# Substitutions in a minibinder against the rod phosphodiesterase GAF domain

Target, the GAF domain of dog rod cGMP-specific 3',5'-cyclic phosphodiesterase subunit beta: NMERVVFKILRRLCTILRADRCSLFMYRQRNGVAELATRLFSVQPGSALEDCLVPPDSEIVFPLDIGVVGHVAQTKKMVNVQDVTECPHFSPFADELTGYETRNILATPIMNGKDVVAVIMALNKLDGPCFTSEDEDVFLKYLNFGTLNL

Starting minibinder, 77 residues: SNLKGLSPKELRKARQKARIMRNFYNLIDREDKLERKLKRAKKSGKLSKKKLKKFQRRFDRIDIKFQNSSDRYDAVN

Predicted structure:
Amino acid sequence: NMERVVFKILRRLCTILRADRCSLFMYRQRNGVAELATRLFSVQPGSALEDCLVPPDSEIVFPLDIGVVGHVAQTKKMVNVQDVTECPHFSPFADELTGYETRNILATPIMNGKDVVAVIMALNKLDGPCFTSEDEDVFLKYLNFGTLNL
Amino acid sequence: SNLKGLSPKELRKARQKARIMRNFYNLIDREDKLERKLKRAKKSGKLSKKKLKKFQRRFDRIDIKFQNSSDRYDAVN
């Protein structure tokens, strides 16, 4: 079960990175338009899979030109947003829907060859002002390891 | 992940990495089973403080093995 595996990976990522929560967005095309839609949302160390798994009628959706998620999908490169108030790509859309306050972000694409398949997004460093370069290395190392079979 | 033209040593390293990956996914399954056992014990009322500590020690051991898996994979590289 792919969602169960990714869920457990994200849950551990929160602990490893000291991030408040992690989410998985899946790349798709609808009516010729590329977009990212939530599949696992707001995963925290104490979360249950059933509380984070997003049904189709509850998805939060980002076109490629909106938000950090869209930006990561478009550039196909990891991004470390140290302060969202200084990030032109940041969209408060998900925060406004959920009542959450995002302050900083570490996000990376999951690739199949040259194609983006998903974006993983870690939000709000718990033990410092933002994610460090060491956090970036750990994030990539763990995800490359954990997602090799996706 | 490109196996084209790999030496025997490189193939051995790739197989070692694959084994580490399989063990990692097995840990996920073990943790899931242990979580289900704990949930059942809580629901049934058969969860003493001694048994809870025993569950916690088992979770701690699994957590250490999770942390080590990435390091072991990296060490093959």
């Amino acid at each position: 079960n792919m969602e169960r595996v990714v869920f457990k990976i994200l849950r551990r990522l929160c602990t490893i990175l000291r991030a408040d929560r992690c989410s998985l967005f899946m790349y798709r095309q609808r009516n010729g338009v590329a977009e990212l839609a939530t599949r696992l949302f707001s995963v925290q160390p104490g979360s249950a899979l059933e509380d984070c798994l997003v049904p189709p009628d509850s998805e939060i959706v980002f076109p490629l030109d909106i938000g950090v998620v869209g930006h990561v999908a478009q550039t196909k490169k990891m991004v470390n947003v140290q302060d969202v108030t200084e990030c032109p790509h940041f969209s408060p859309f998900a925060d406004e829907l959920t009542g959450y306050e995002t302050r900083n972000i570490l996000a990376t694409p999951i690739m199949n060859g040259k194609d983006v398949v998903a974006v993983i997004m870690a939000l709000n460093k718990l033990d410092g002002p933002c994610f460090t370069s060491e956090d970036e290395d750990v994030f990539l190392k763990y995800l490359n390891f954990g997602t090799l079979n996706l | 992940s490109n196996l084209k033209g790999l030496s025997p040593k490189e193939l051995r390293k790739a197989r070692q990495k694959a084994r580490i990956m399989r063990n990692f996914y097995n840990l996920i399954d073990r943790e899931d089973k242990l979580e289900r056992k704990l949930k059942r014990a809580k629901k049934s009322g058969k969860l003493s403080k001694k048994k809870l500590k025993k569950f916690q020690r088992r979770f701690d051991r699994i957590d250490i093995k999770f942390q080590n898996s990435s390091d072991r994979y990296d060490a093959v590289n």

The site on the target is mostly helical. R4, K8, R11 and R12 form a positively charged strip, and K141 supplies a further charge. V5, I9, Y142, F145 and the loop residue L148 offer largely nonpolar surface, bordered by N149. The binder meets this site with two helices.

All structures and binding effects described here are computed, and however plausible they seem, none has been measured. Each round makes a substitution in the reference, the best design so far, beginning with the starting sequence.

## The binding face of helix 1

Round 1. Binder M21, in helix 1, rests against target F145 and L148. What does M21W do?

Prediction: The variant ranks worse and is set aside. Its placement on the target is uncertain, but a rigid indole may be too bulky for a spot that flexible methionine can fit.

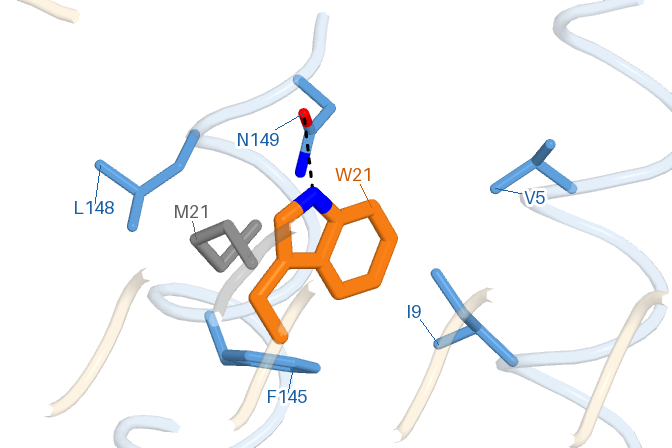
M21W is shown with the old side chain in gray, the new one in orange, and target residues including F145 and L148 in blue. Only one of the repeated predictions is pictured each time, with dashes for its possible hydrogen bonds; the description keeps to bonds found in a majority of the models.

Round 2. Binder E31, in helix 1, forms salt bridges with target K8, R11 and R12. How does the uncharged E31Q compare?

Prediction: It ranks about the same, so E31 stays. The binder shifts, and Q31 lies against target R12 and hydrogen-bonds to Y142. Binder E35 loses its bridge to target K8, and binder F66 leaves R12. New contacts may compensate, among them a salt bridge from binder D32 to target R11 and packing of binder F59 against R12.

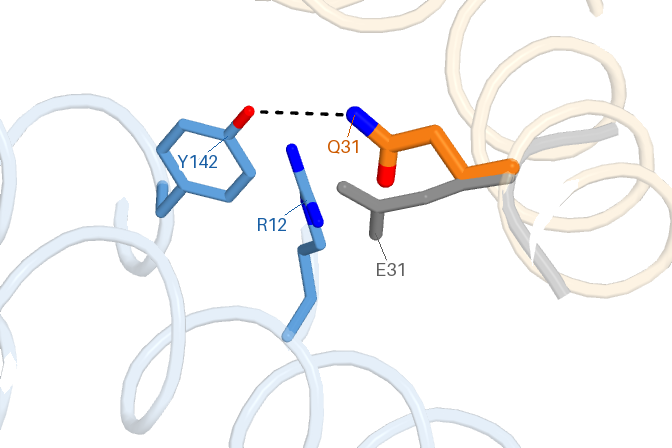
E31Q appears with target R12 and Y142, the old binder overlaid on the new pose.

Round 3. Binder I28, in helix 1, leans on target K8. What follows from I28D?

Prediction: The design is predicted to bind worse, and I28 is kept. No dependable pose emerges. Lysine has a long hydrocarbon stem beneath its charge, which isoleucine probably covers better than a short carboxylate can.

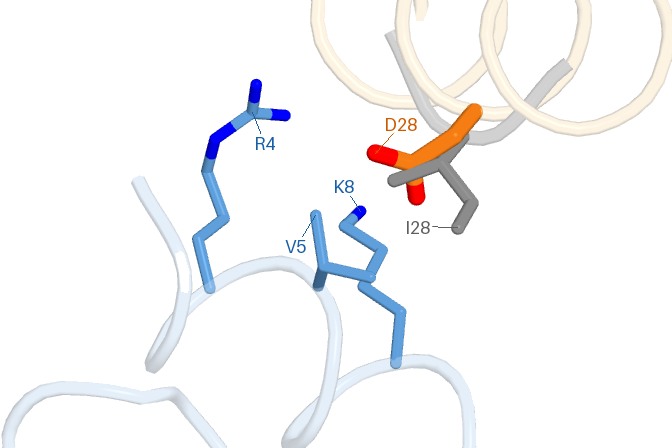
I28D is overlaid on the reference pose beside target R4, V5 and K8.

Round 4. Binder Y25, in helix 1, touches target V5 and N149. How does Y25E fare?

Prediction: It ranks worse and is dropped. The new contacts cannot be read reliably, though this reference may depend on the surface that the tyrosine ring covers.

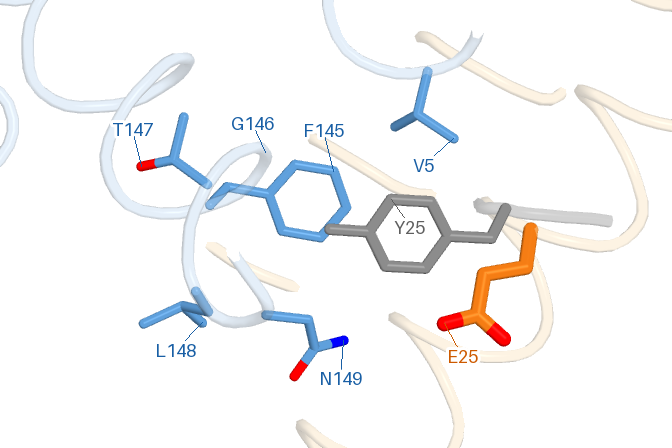
Y25E is superimposed on the reference pose near target V5 and F145 through N149.

## The edges of the interface

Round 5. In helix 2, binder D71 makes a salt bridge with target K141. What is the effect of D71N?

Prediction: The ranking hardly moves, and D71 remains. Asparagine keeps the shape without the charge, which suggests that the bridge adds little, although there is no trustworthy pose to check.

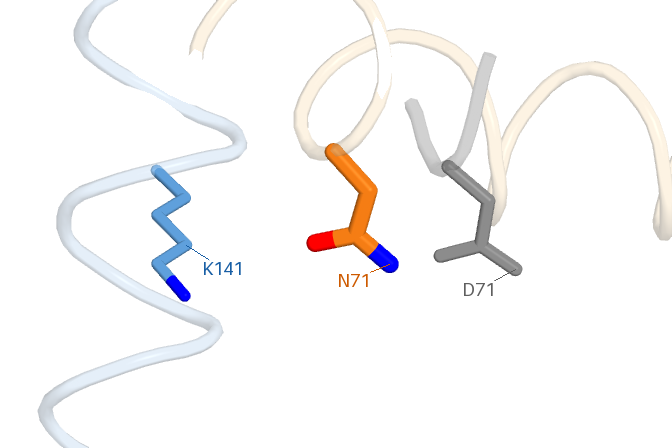
D71N is shown beside target K141.

Round 6. Y25D puts a short acid in place of the binder ring that meets target V5 and N149. Where does it rank?

Prediction: It ranks worse than the reference, which stands. The binding arrangement is unresolved. Aspartate offers little nonpolar surface, so lost packing is a plausible cause in this design.

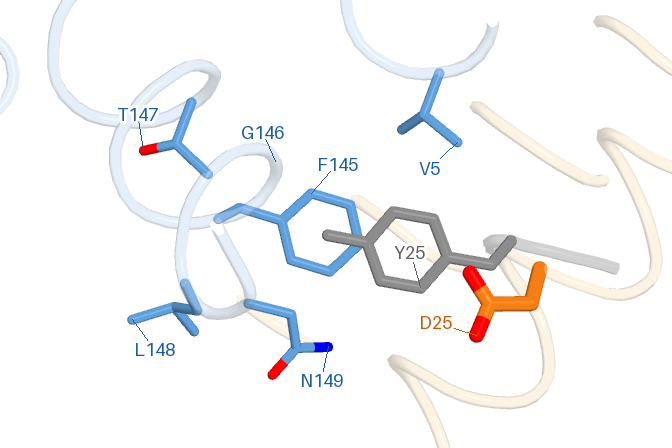
Y25D is overlaid on the reference pose with target V5 and F145 through N149.

Round 7. Y25H puts a different aromatic ring at the same binder position, opposite target V5 and N149. What happens?

Prediction: The variant is predicted to bind worse and is not kept. It cannot be placed with confidence, but the result suggests that a smaller, more polar ring does not stand in for tyrosine in this reference.

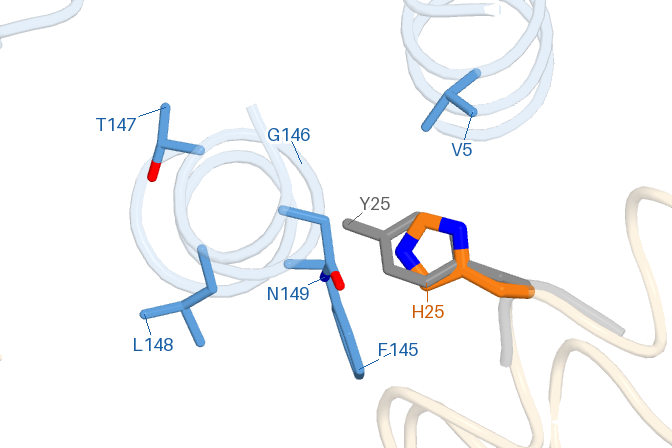
Y25H appears near target V5 and F145 through N149.

Round 8. Binder L38, in helix 1, has no consistent contact with the target. Does L38H change the ranking?

Prediction: The ranking is essentially unchanged, and L38 stays. The variant's pose is uncertain, but a neutral result fits a side chain outside the interface.

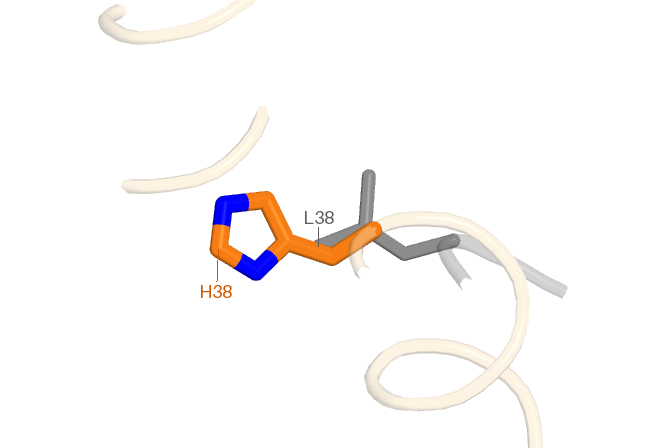
L38H is shown with no target residue near enough to draw.

## Around the nonpolar patch

Round 9. Y25V replaces the binder tyrosine that contacts target V5 and N149 with a small hydrophobic residue. How does it compare?

Prediction: This variant ranks worse, leaving Y25 in place. With no reliable pose the reason is tentative: valine may be too short to supply the contact that this reference gets from tyrosine.

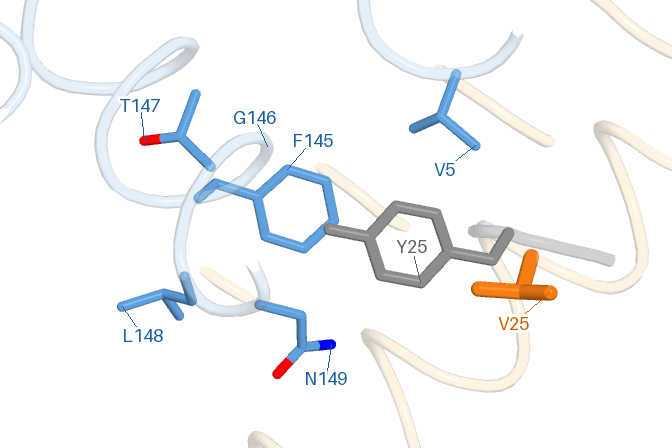
Y25V is superimposed on the reference pose beside target V5 and F145 through N149.

Round 10. Binder S70, in helix 2, only grazes target K141, Y142 and F145. What does S70V do?

Prediction: The design ranks far better and becomes the reference. V70 packs against K141, Y142 and F145, probably because its methyl groups suit the aromatic rings and lysine stem better than a small hydroxyl does.

Neighboring contacts adjust too. Binder F66 gains packing with target I9 and Y142, and binder K39 forms a salt bridge with target E50. Binder I20, F24 and D32 lose their packing with target F145, I9 and K8, respectively.

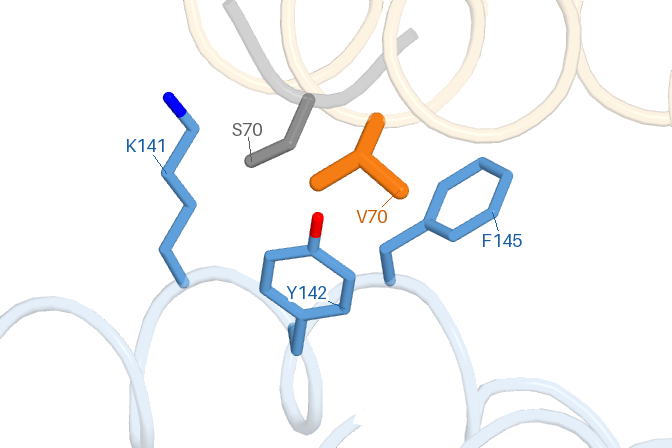
S70V is shown with target K141, Y142 and F145.

## Along helix 1

Round 11. Binder L27, in helix 1, makes no lasting target contact. What comes of adding L27I to the reference, which now carries V70?

Prediction: The two designs rank about level, so L27 is retained. I27 also lacks a regular partner on the target, which likely explains why this conservative exchange matters so little.

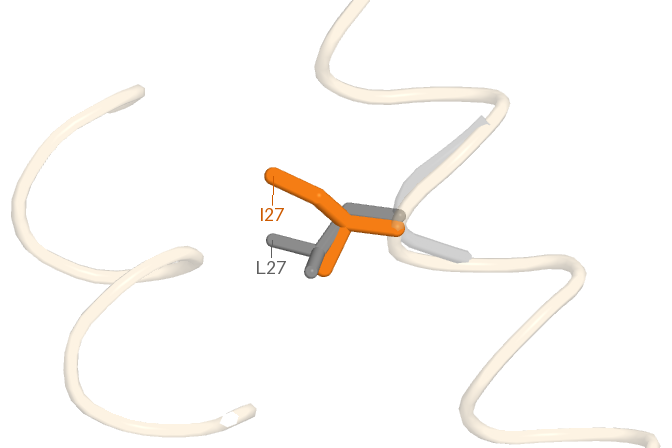
L27I appears with no target residue close enough to include.

Round 12. Binder E35, in helix 1, forms salt bridges with target K8 and R11. How does E35M fare?

Prediction: It is predicted to bind far worse and is discarded. No clear pose is available. Methionine has similar reach but no charge, so the loss of the salt bridges is the likely cost.

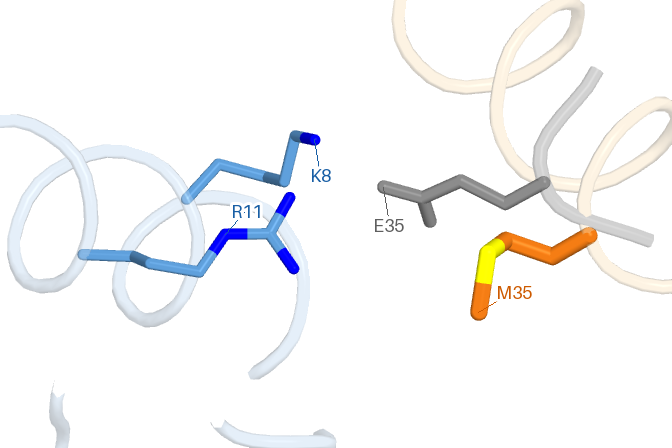
E35M is shown beside target K8 and R11.

Round 13. In the current reference, binder Y25 lies against target V5. What does Y25E do in this setting?

Prediction: It ranks about the same, and Y25 stays. E25 only brushes target R4 and N149. The same substitution ranks worse in round 4, so the packing around binder V70 may make the interface less dependent on tyrosine. A substitution's effect can depend on the rest of the design.

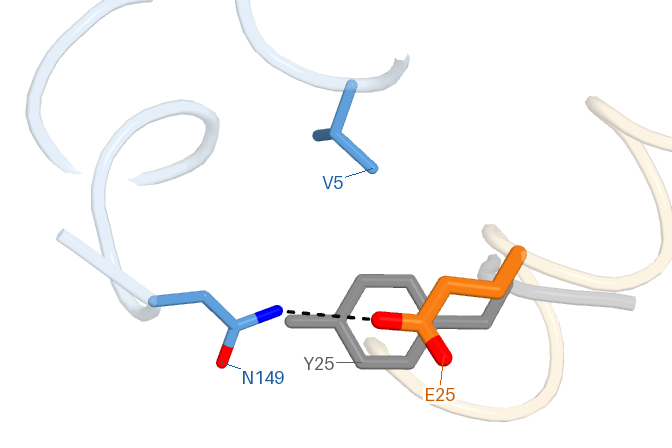
Y25E appears with target V5 and N149.

## Opposite the target's positive charges

Round 14. Binder D32, in helix 1, makes salt bridges with target R4 and K8. What follows from D32Y?

Prediction: The variant ranks far worse, so D32 is kept. Y32 scarcely reaches target R4. Binder Q67 gains a hydrogen bond to target R12, but binder D63 loses its bridge to R12 and binder F66 leaves target Y142. The ring apparently gives up charge pairing without gaining useful packing.

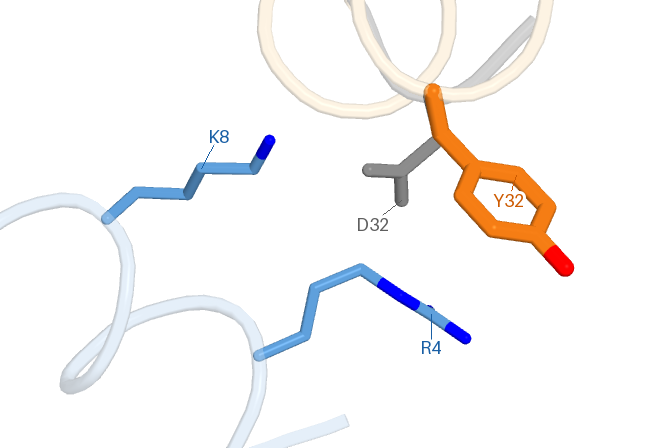
D32Y is shown with target R4 and K8.

Round 15. Binder D74, in helix 2, rests against target K141. How does the longer acid of D74E compare?

Prediction: There is no appreciable change in rank, and D74 remains. E74 keeps the packing and adds a salt bridge to K141. Its extra flexibility may offset whatever that bridge offers.

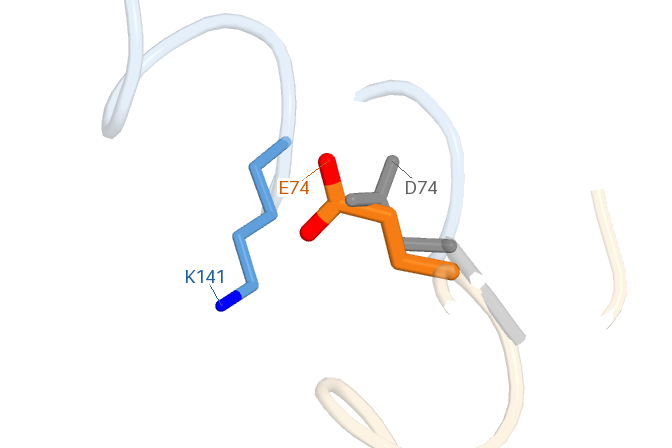
D74E appears beside target K141.

Round 16. Binder Q67, in helix 2, hydrogen-bonds to target Y142. What is the effect of Q67D?

Prediction: The design is predicted to bind better and takes over as the reference. D67 keeps the hydrogen bond and adds a salt bridge with target R12, while binder I28 gains a backbone hydrogen bond to target R4. The carboxylate probably helps because it can accept tyrosine's hydrogen bond and complement arginine's charge at once.

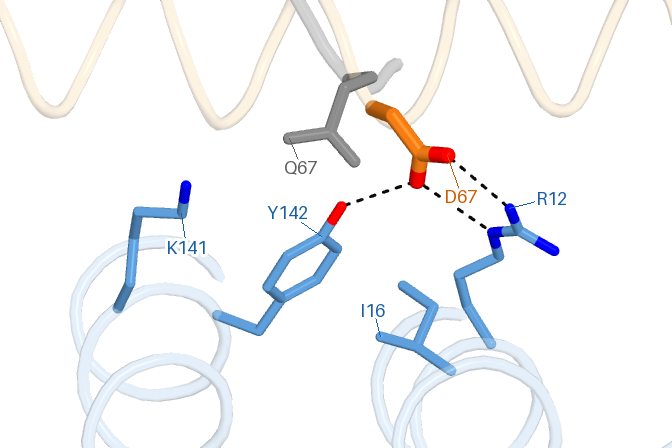
Q67D is shown with target R12, I16, K141 and Y142.

Round 17. E35F puts an aromatic ring where the binder's glutamate pairs with target K8 and R11. Where does it rank?

Prediction: It ranks far worse and is not carried forward. F35 lies against target R11 and P45, while binder I28 loses its packing and backbone hydrogen bond with target R4. Together with E35M, this suggests that nonpolar contact cannot replace the charge here.

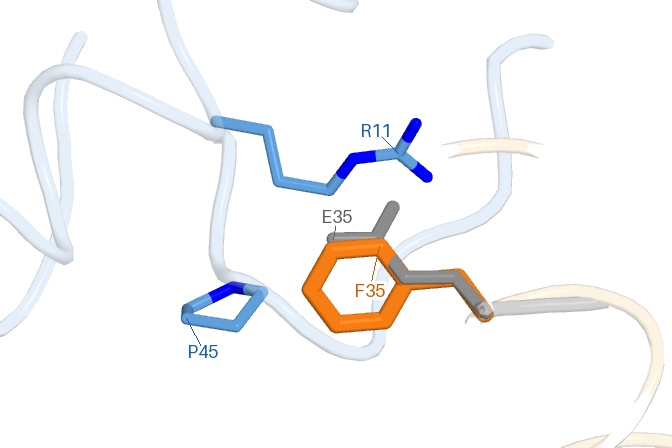
E35F appears with target R11 and P45, the old binder overlaid on the new pose.

Round 18. D71A trims the binder's helix 2 aspartate, which bridges to target K141, down to a methyl group. What happens?

Prediction: The variant ranks much like the reference, which is retained. A71 has no persistent target contact, and binder I28 loses its backbone hydrogen bond to target R4. As with D71N, the salt bridge seems dispensable.

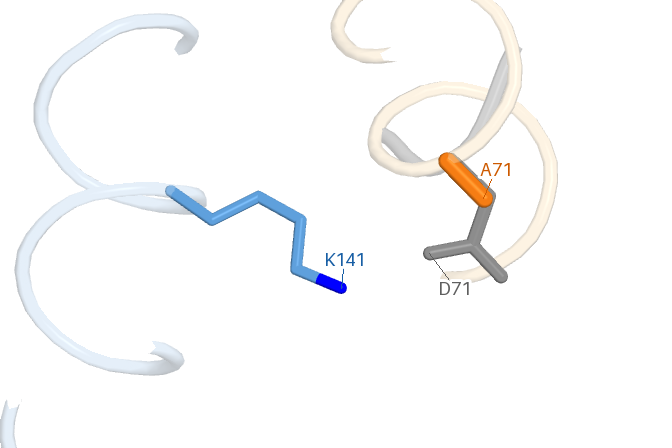
D71A is shown beside target K141.

## The whole interface

The best design overall carries S70V+Q67D and ranks far better than the start. Its sequence is: SNLKGLSPKELRKARQKARIMRNFYNLIDREDKLERKLKRAKKSGKLSKKKLKKFQRRFDRIDIKFDNSVDRYDAVN

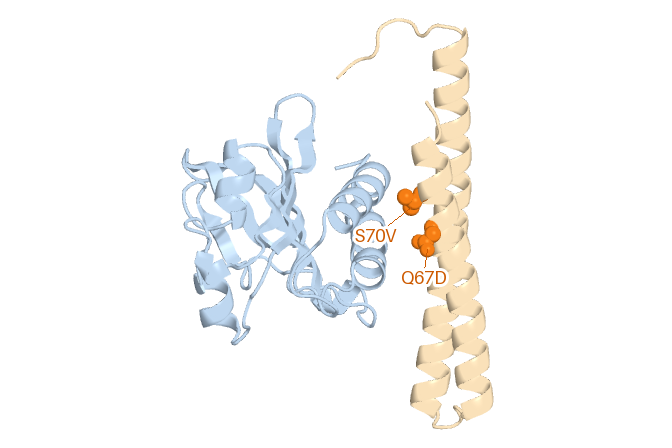
The final complex shows the target in pale blue, the binder in pale orange, and the side chains that differ from the start as orange spheres.

The final interface is modelled with confidence, and the predictions favor nonpolar packing beside well-placed acids. At binder position 70, they strongly prefer hydrophobic valine to serine against target K141, Y142 and F145. Opposite target R4, K8, R11 and R12, they favor carboxylates at binder positions 32, 35 and 67. Binder F24, F66 and Y73 add aromatic packing, and D29, K39 and D63 add salt bridges, though none of these is tested by substitution.

Results from the starting design also favor flexible methionine at binder position 21, nonpolar isoleucine at 28 and tyrosine at 25, although glutamate is tolerated at 25 once V70 is present. The substitutions tried at 27, 31, 38, 71 and 74 make little difference, so a modelled salt bridge does not by itself mark a position as important.

Above all, the predictions argue against trading binder D32 or E35 for large uncharged side chains. They also disfavor a bulky ring at 21 and a short acid at 28, even though position 28 faces a target lysine.